# Reading a minibinder's interface with a SnoaL-like protein

The starting design is a helical minibinder of 66 residues, modelled against a SnoaL-like domain-containing protein from Pseudomonadota. All structures and binding effects here are computed, and none is measured.

Target sequence: MRIDRLFLFLTLSTLLATAPLRAADESAAANAVAAVLDDFHDAADKGDKARYLGHFTEDGVFLGTDDWERWPLPVFRDYVGKRFRDGKGWSYRAVERHVRVAADGETAWFDEIVESPKWGRFRGTGVLLRRGDQWKVAHYALSFLIPNAVGEEVSRLAQAAERQATPE

Starting design: DDLDEDDLDDFKFLLQILMANGMSEEQARAALADKGTFELLKEAFKNGDHDVFRQFFSRWRREYLQ

The predicted pose of the binder on its target:
Amino acid sequence: MRIDRLFLFLTLSTLLATAPLRAADESAAANAVAAVLDDFHDAADKGDKARYLGHFTEDGVFLGTDDWERWPLPVFRDYVGKRFRDGKGWSYRAVERHVRVAADGETAWFDEIVESPKWGRFRGTGVLLRRGDQWKVAHYALSFLIPNAVGEEVSRLAQAAERQATPE
Amino acid sequence: DDLDEDDLDDFKFLLQILMANGMSEEQARAALADKGTFELLKEAFKNGDHDVFRQFFSRWRREYLQ
Repeated sequence: MRIDRLFLFLTLSTLLATAPLRAADESAAANAVAAVLDDFHDAADKGDKARYLGHFTEDGVFLGTDDWERWPLPVFRDYVGKRFRDGKGWSYRAVERHVRVAADGETAWFDEIVESPKWGRFRGTGVLLRRGDQWKVAHYALSFLIPNAVGEEVSRLAQAAERQATPE
Repeated sequence: DDLDEDDLDDFKFLLQILMANGMSEEQARAALADKGTFELLKEAFKNGDHDVFRQFFSRWRREYLQ
């Protein structure tokens, strides 16, 4: 009788202790990832090239909104250098974000909705990798958000623009 | 006709863009060796003219896939 009650308490305490600590660790990691993404966007908004580019892994890639805009970090560094001027870069304010962290705590993925003053709403999505005690952006893809109600019209406009490719 | 050091930097930059879009180094160097192509892409990047890049890659994909 007494041994069974003691064994039950030890078993319950162990399960409760491991569950809260694991959940807290995942929440802390997700919060750290979100903080990196916030600083990433703040750096771009302020034209802070070093801080912005410093958030990437060495083999990181930014995908822009046009079909040719694949920006590996070496060429993206040069692009950012040409575009960030006078304490300004591009401004994207996150208004919604969802972060997931892999069970091993080494990989994270996210999706977010960001707003641009000039262009409206975009979806940002990507992957971060743990590098020491920091999270680094390995992949960031940016896409216009097109309401389904206007999708057919937008599709026609996009296809028309593609048909305007000039032969040699 | 001395090469401009700025043109060498622009060449390296454009080479990386072309390769990032699926061209081999050999293909990208051959494309940029054409001075008309090099000057077109250099000016397009300076002006933020995305349509020139889109049209360039569209033409290359058509030729490569044939």

The binder's first helix lies across target Trp68, Trp71, Pro72 and a helix bearing Val75. Its third helix meets target Tyr79 and Lys82, while its fourth faces the target loop from Asp66 to Glu69. Each candidate carries one substitution and is compared with the parent sequence, the best design so far.

## Methionine in place of Phe45

Is the candidate with methionine in place of Phe45 a poorer binder than the parent sequence?

Prediction: Yes, a poorer binder. Phe45, in the third helix, rests against target Tyr79 and Lys82. The candidate has no reliable pose, but flexible methionine plausibly supports these residues less well than a flat ring.

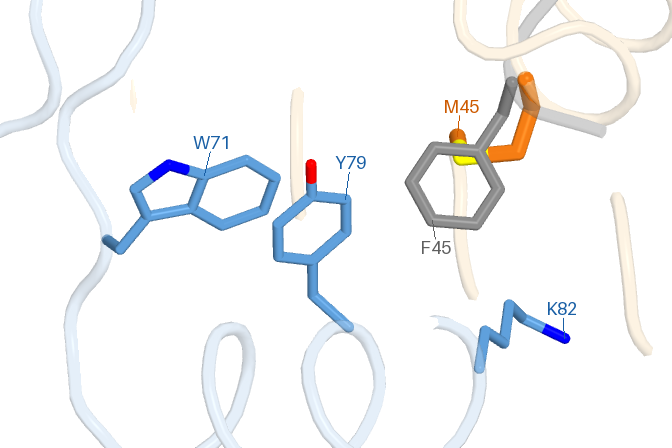
Methionine (orange) in place of Phe45 (gray), with target Trp71, Tyr79 and Lys82 (blue). Here and below, any dashes link polar atoms that lie close in one sampled model; only those that persist from model to model count as bonds in the text.

## Asparagine in place of Phe57

Would asparagine in place of Phe57 disrupt binding?

Prediction: Yes, binding suffers. Phe57, in the fourth helix, lies against target Trp68. The new arrangement is uncertain, though a small polar amide probably covers tryptophan poorly.

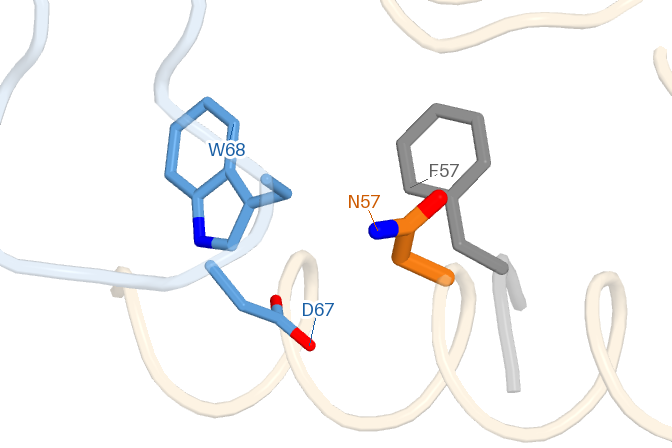
Asparagine in place of Phe57, with target Asp67 and Trp68.

## Glutamate in place of Arg61

How does glutamate in place of Arg61 affect binding?

Prediction: Unfavourably. Arg61, in the fourth helix, forms a salt bridge with target Asp67. No dependable pose emerges, but a negative charge facing this acidic loop would likely be repelled.

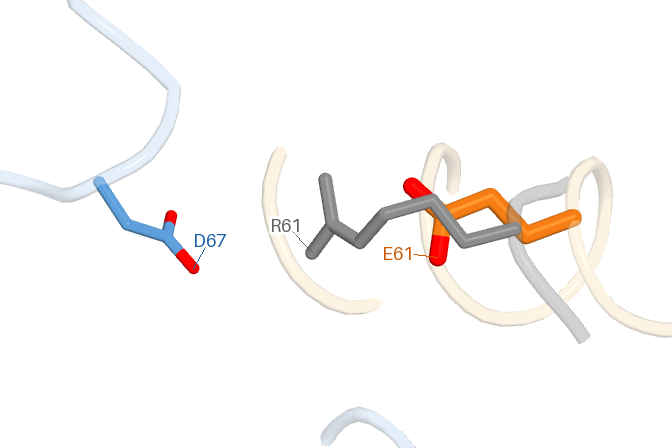
Glutamate in place of Arg61, with target Asp67.

## Glycine in place of Ala20

Does glycine in place of Ala20 make a poorer binder?

Prediction: Yes, a poorer one. Ala20, in the first helix, sets its methyl group against target Pro72. The candidate cannot be placed confidently; glycine removes that methyl and may also loosen the helix.

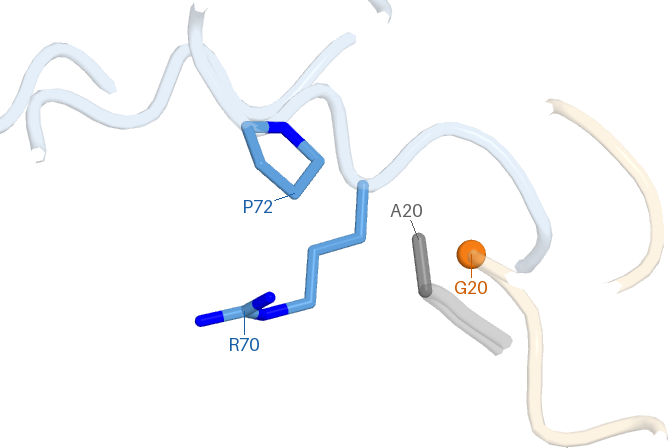
Glycine in place of Ala20, with target Arg70 and Pro72.

## Isoleucine in place of Phe13

Would isoleucine in place of Phe13 disrupt binding?

Prediction: Yes, binding weakens. Phe13, in the first helix, nestles against target Val75, Asp78 and Lys82. The new pose is unresolved. Isoleucine is hydrophobic too, but its branched shape may not fill the same space.

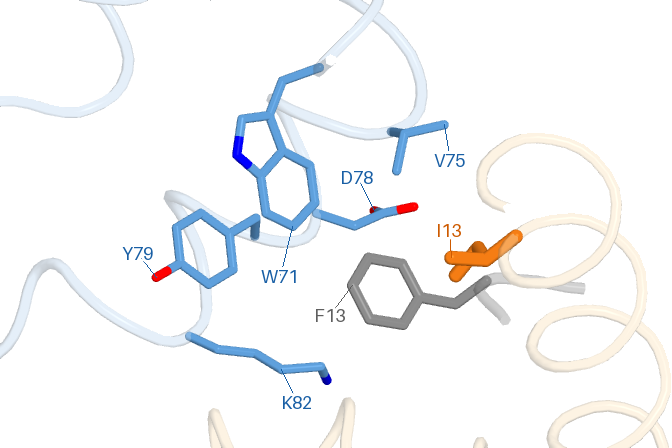
Isoleucine in place of Phe13, with target Trp71, Val75, Asp78, Tyr79 and Lys82.

## Arginine in place of Ser58

What does arginine in place of Ser58 do to binding?

Prediction: Binding improves. Ser58, in the fourth helix, has no lasting target contact. Arginine reaches target Glu162, lying against it and forming a salt bridge, so length and positive charge both seem useful. This candidate becomes the parent sequence.

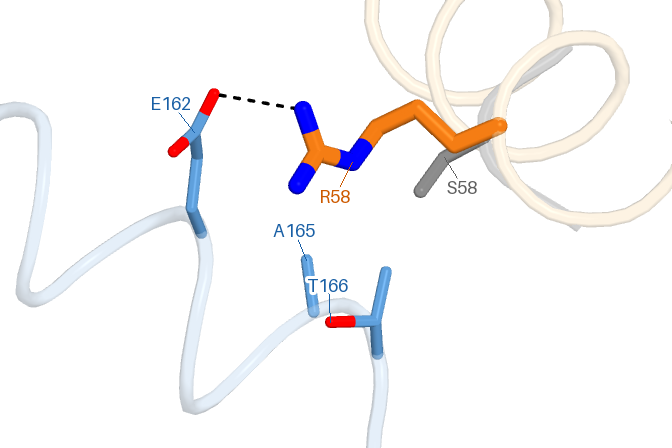
Arginine in place of Ser58, with target Glu162, Ala165 and Thr166.

## Leucine in place of Phe13

Is the candidate with leucine in place of Phe13 a poorer binder?

Prediction: Yes, much poorer. In the current parent sequence, Phe13 touches target Trp71 and Tyr79 as well as Val75, Asp78 and Lys82. Leucine yields no trustworthy pose. As with isoleucine, hydrophobicity without the ring appears insufficient.

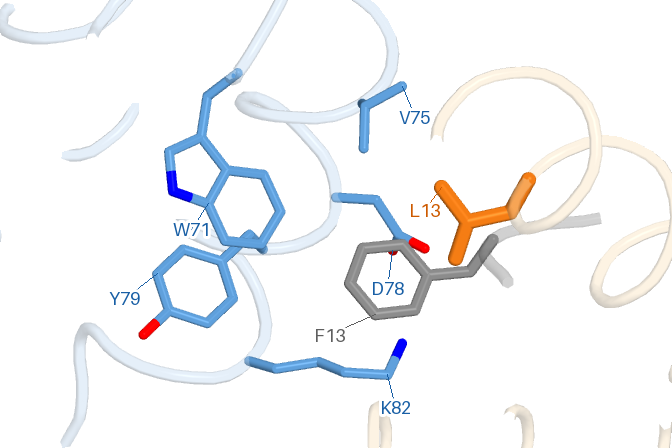
Leucine in place of Phe13, with target Trp71, Val75, Asp78, Tyr79 and Lys82.

## Tyrosine in place of Phe13

Would tyrosine in place of Phe13 disrupt binding?

Prediction: Yes, severely. Tyrosine keeps the ring that fills this patch and adds only a hydroxyl, yet the complex becomes uncertain. The hydroxyl may lack room or a hydrogen-bond partner.

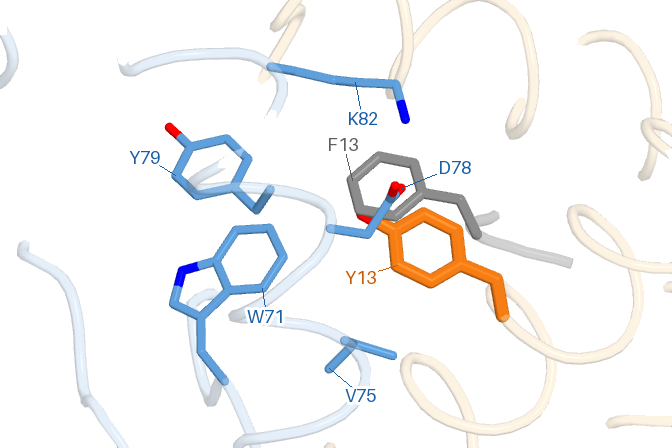
Tyrosine in place of Phe13, with target Trp71, Val75, Asp78, Tyr79 and Lys82.

## Asparagine in place of Arg54

What is the effect of asparagine in place of Arg54?

Prediction: Unfavourable, as binding suffers. Arg54, in the fourth helix, now leans on target Asp67, whereas asparagine hydrogen-bonds to target Asp66. That bond apparently cannot replace a long, positive side chain beside an acidic loop.

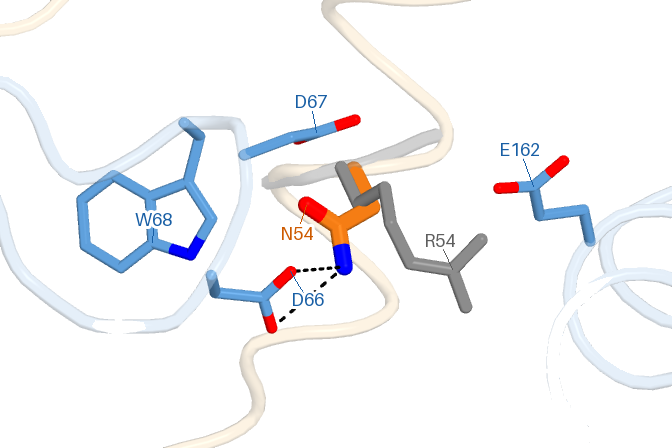
Asparagine in place of Arg54, with target Asp66, Asp67, Trp68 and Glu162.

## Lysine in place of Asn21

Does lysine in place of Asn21 give a poorer binder?

Prediction: Yes, it does. Asn21, in the first helix, touches target Trp68 and hydrogen-bonds to its backbone. Lysine leaves the pose in doubt and is perhaps too long to reproduce that bond, however attractive the nearby acids.

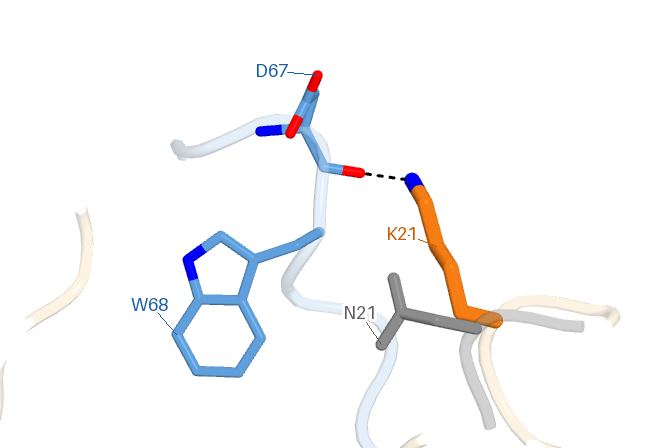
Lysine in place of Asn21, with target Asp67 and Trp68.

## Asparagine in place of Phe13

Would asparagine in place of Phe13 disrupt binding?

Prediction: Yes, binding declines. Asparagine still touches target Val75 and hydrogen-bonds to Asp78, but loses Trp71, Tyr79 and Lys82. Binder Gln16 and Ile17 gain contacts with target Val75, and binder Ala20 with target Arg70. These gains seem not to repay the loss of the ring.

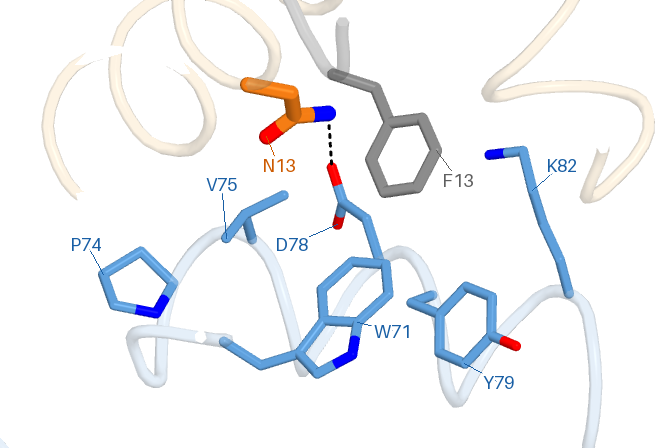
Asparagine in place of Phe13, with target Trp71, Pro74, Val75, Asp78, Tyr79 and Lys82.

## Glycine in place of Gln16

How does glycine in place of Gln16 affect binding?

Prediction: Favourably. Gln16, in the first helix, rests on target Val75, which glycine only grazes. Elsewhere, binder Asp10 gains a salt bridge with target Lys82. Removing the side chain may let the helix settle better, though the contacts do not establish this. The substitution joins Arg58 in the parent sequence.

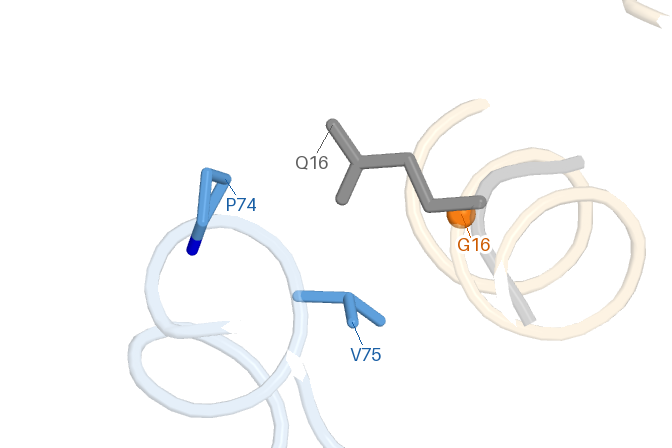
Glycine in place of Gln16, with target Pro74 and Val75.

## Aspartate in place of Gly48

Is the candidate with aspartate in place of Gly48 a poorer binder?

Prediction: No, a better one. Gly48, in a binder loop, hardly reaches target Arg83. Aspartate forms a salt bridge with it, the likely source of the gain, and binder Arg58 adds a hydrogen bond to the backbone of target Glu162. This substitution is also carried forward.

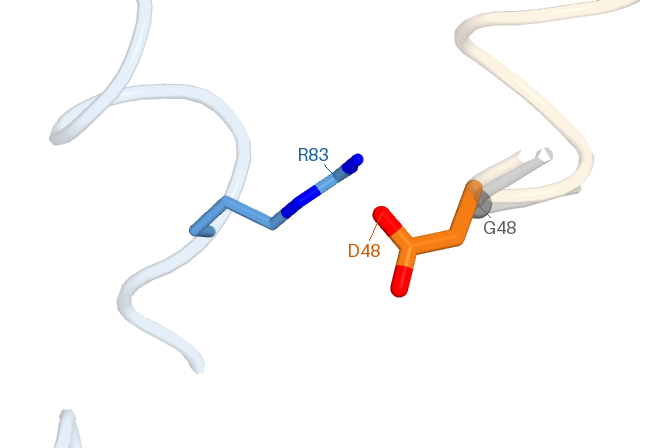
Aspartate in place of Gly48, with target Arg83.

## Glycine in place of Asp51

Would glycine in place of Asp51 disrupt binding?

Prediction: No, binding looks about the same. Asp51, in the fourth helix, has no steady target partner, and glycine merely brushes target Ala165. Little seems at stake here, and the parent sequence keeps aspartate.

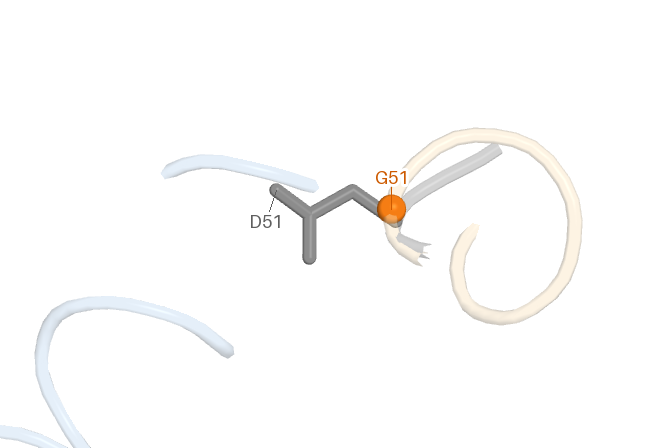
Glycine in place of Asp51, with no target residue close enough to be drawn.

## Leucine in place of Ala20

What does leucine in place of Ala20 do to binding?

Prediction: Binding suffers greatly. Alanine fits against target Pro72, while leucine gives no credible pose. Together with the glycine result, this suggests a gap that suits a methyl group and little more.

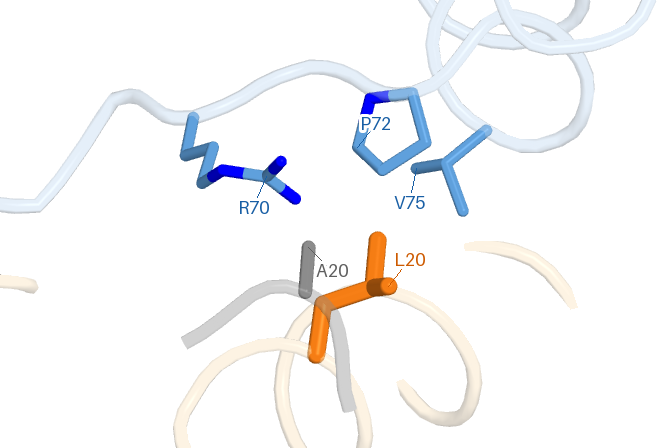
Leucine in place of Ala20, with target Arg70, Pro72 and Val75.

## Leucine in place of Ile17

Does leucine in place of Ile17 make a poorer binder?

Prediction: Yes, a poorer binder. At this first-helix position, leucine keeps isoleucine's contacts with target Trp68 and Trp71 and adds Val75. Binder Asp48 gains contacts with target Tyr79 and Arg83, and binder His50 bonds to target Trp68 through its backbone instead. However, binder Asp9 and Phe13 both lose target Lys82. The altered branching may shift the helix at a net cost.

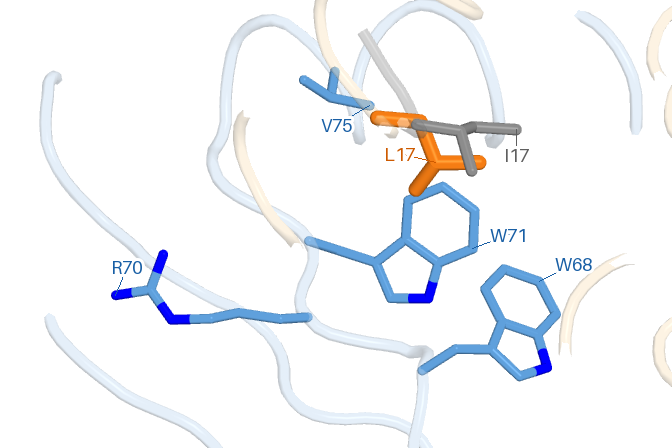
Leucine in place of Ile17, with target Trp68, Arg70, Trp71 and Val75.

## Tyrosine in place of Phe57

Would tyrosine in place of Phe57 disrupt binding?

Prediction: Yes, markedly. Tyrosine still lies against target Trp68, but binder Phe13 loses target Val75, and binder Arg58 loses its bond to the backbone of target Glu162. Accommodating the hydroxyl may displace the binder. Like asparagine, tyrosine brings a polar group to a site that seems to prefer none.

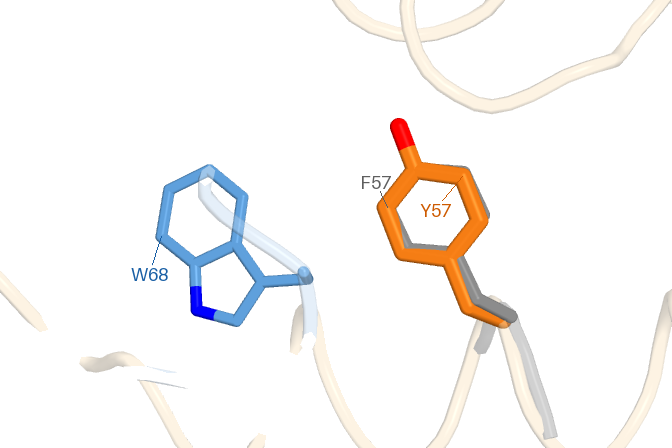
Tyrosine in place of Phe57, with target Trp68.

## What this target wants

The best design has glycine in place of Gln16, aspartate in place of Gly48 and arginine in place of Ser58. It is predicted to bind far better than the starting design, with a confidently modelled interface.

Final design: DDLDEDDLDDFKFLLGILMANGMSEEQARAALADKGTFELLKEAFKNDDHDVFRQFFRRWRREYLQ

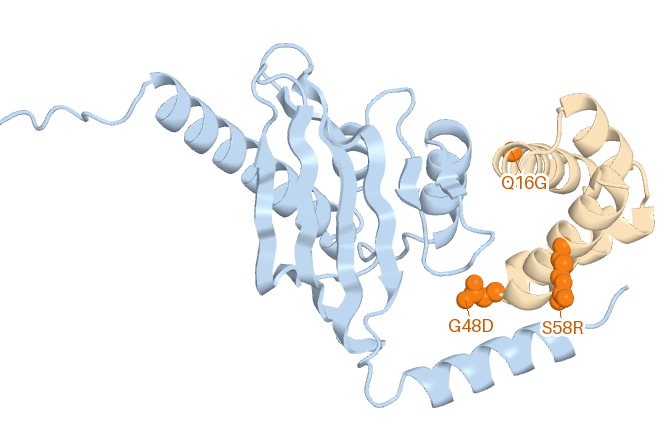
The final complex, with the target pale blue, the binder pale orange and the side chains that differ from the start as orange spheres.

The predictions favor a closely fitted nonpolar core. Binder Phe13 fills the patch between target Trp71 and Lys82, and binder Phe45 covers target Tyr79, Lys82 and Arg83. Binder Ile17 and Phe57 meet target Trp68, as do the untested His50 and Phe53. Along the first helix, the preferences are glycine over glutamine at 16, alanine at 20 against target Pro72, and asparagine at 21 for the backbone of target Trp68.

Around that core, the predictions favor complementary charges: arginines at binder positions 54, 58 and 61 near target Asp66, Asp67 and Glu162, and aspartate at 48 facing target Arg83. Binder Asp9 also pairs with target Lys82 in the final model.

They disfavor replacing the phenylalanines at 13, 45 and 57, adding bulk at 20, or putting an acid at 61. Even conservative changes, such as tyrosine for phenylalanine or leucine for isoleucine, are predicted to weaken binding in this core.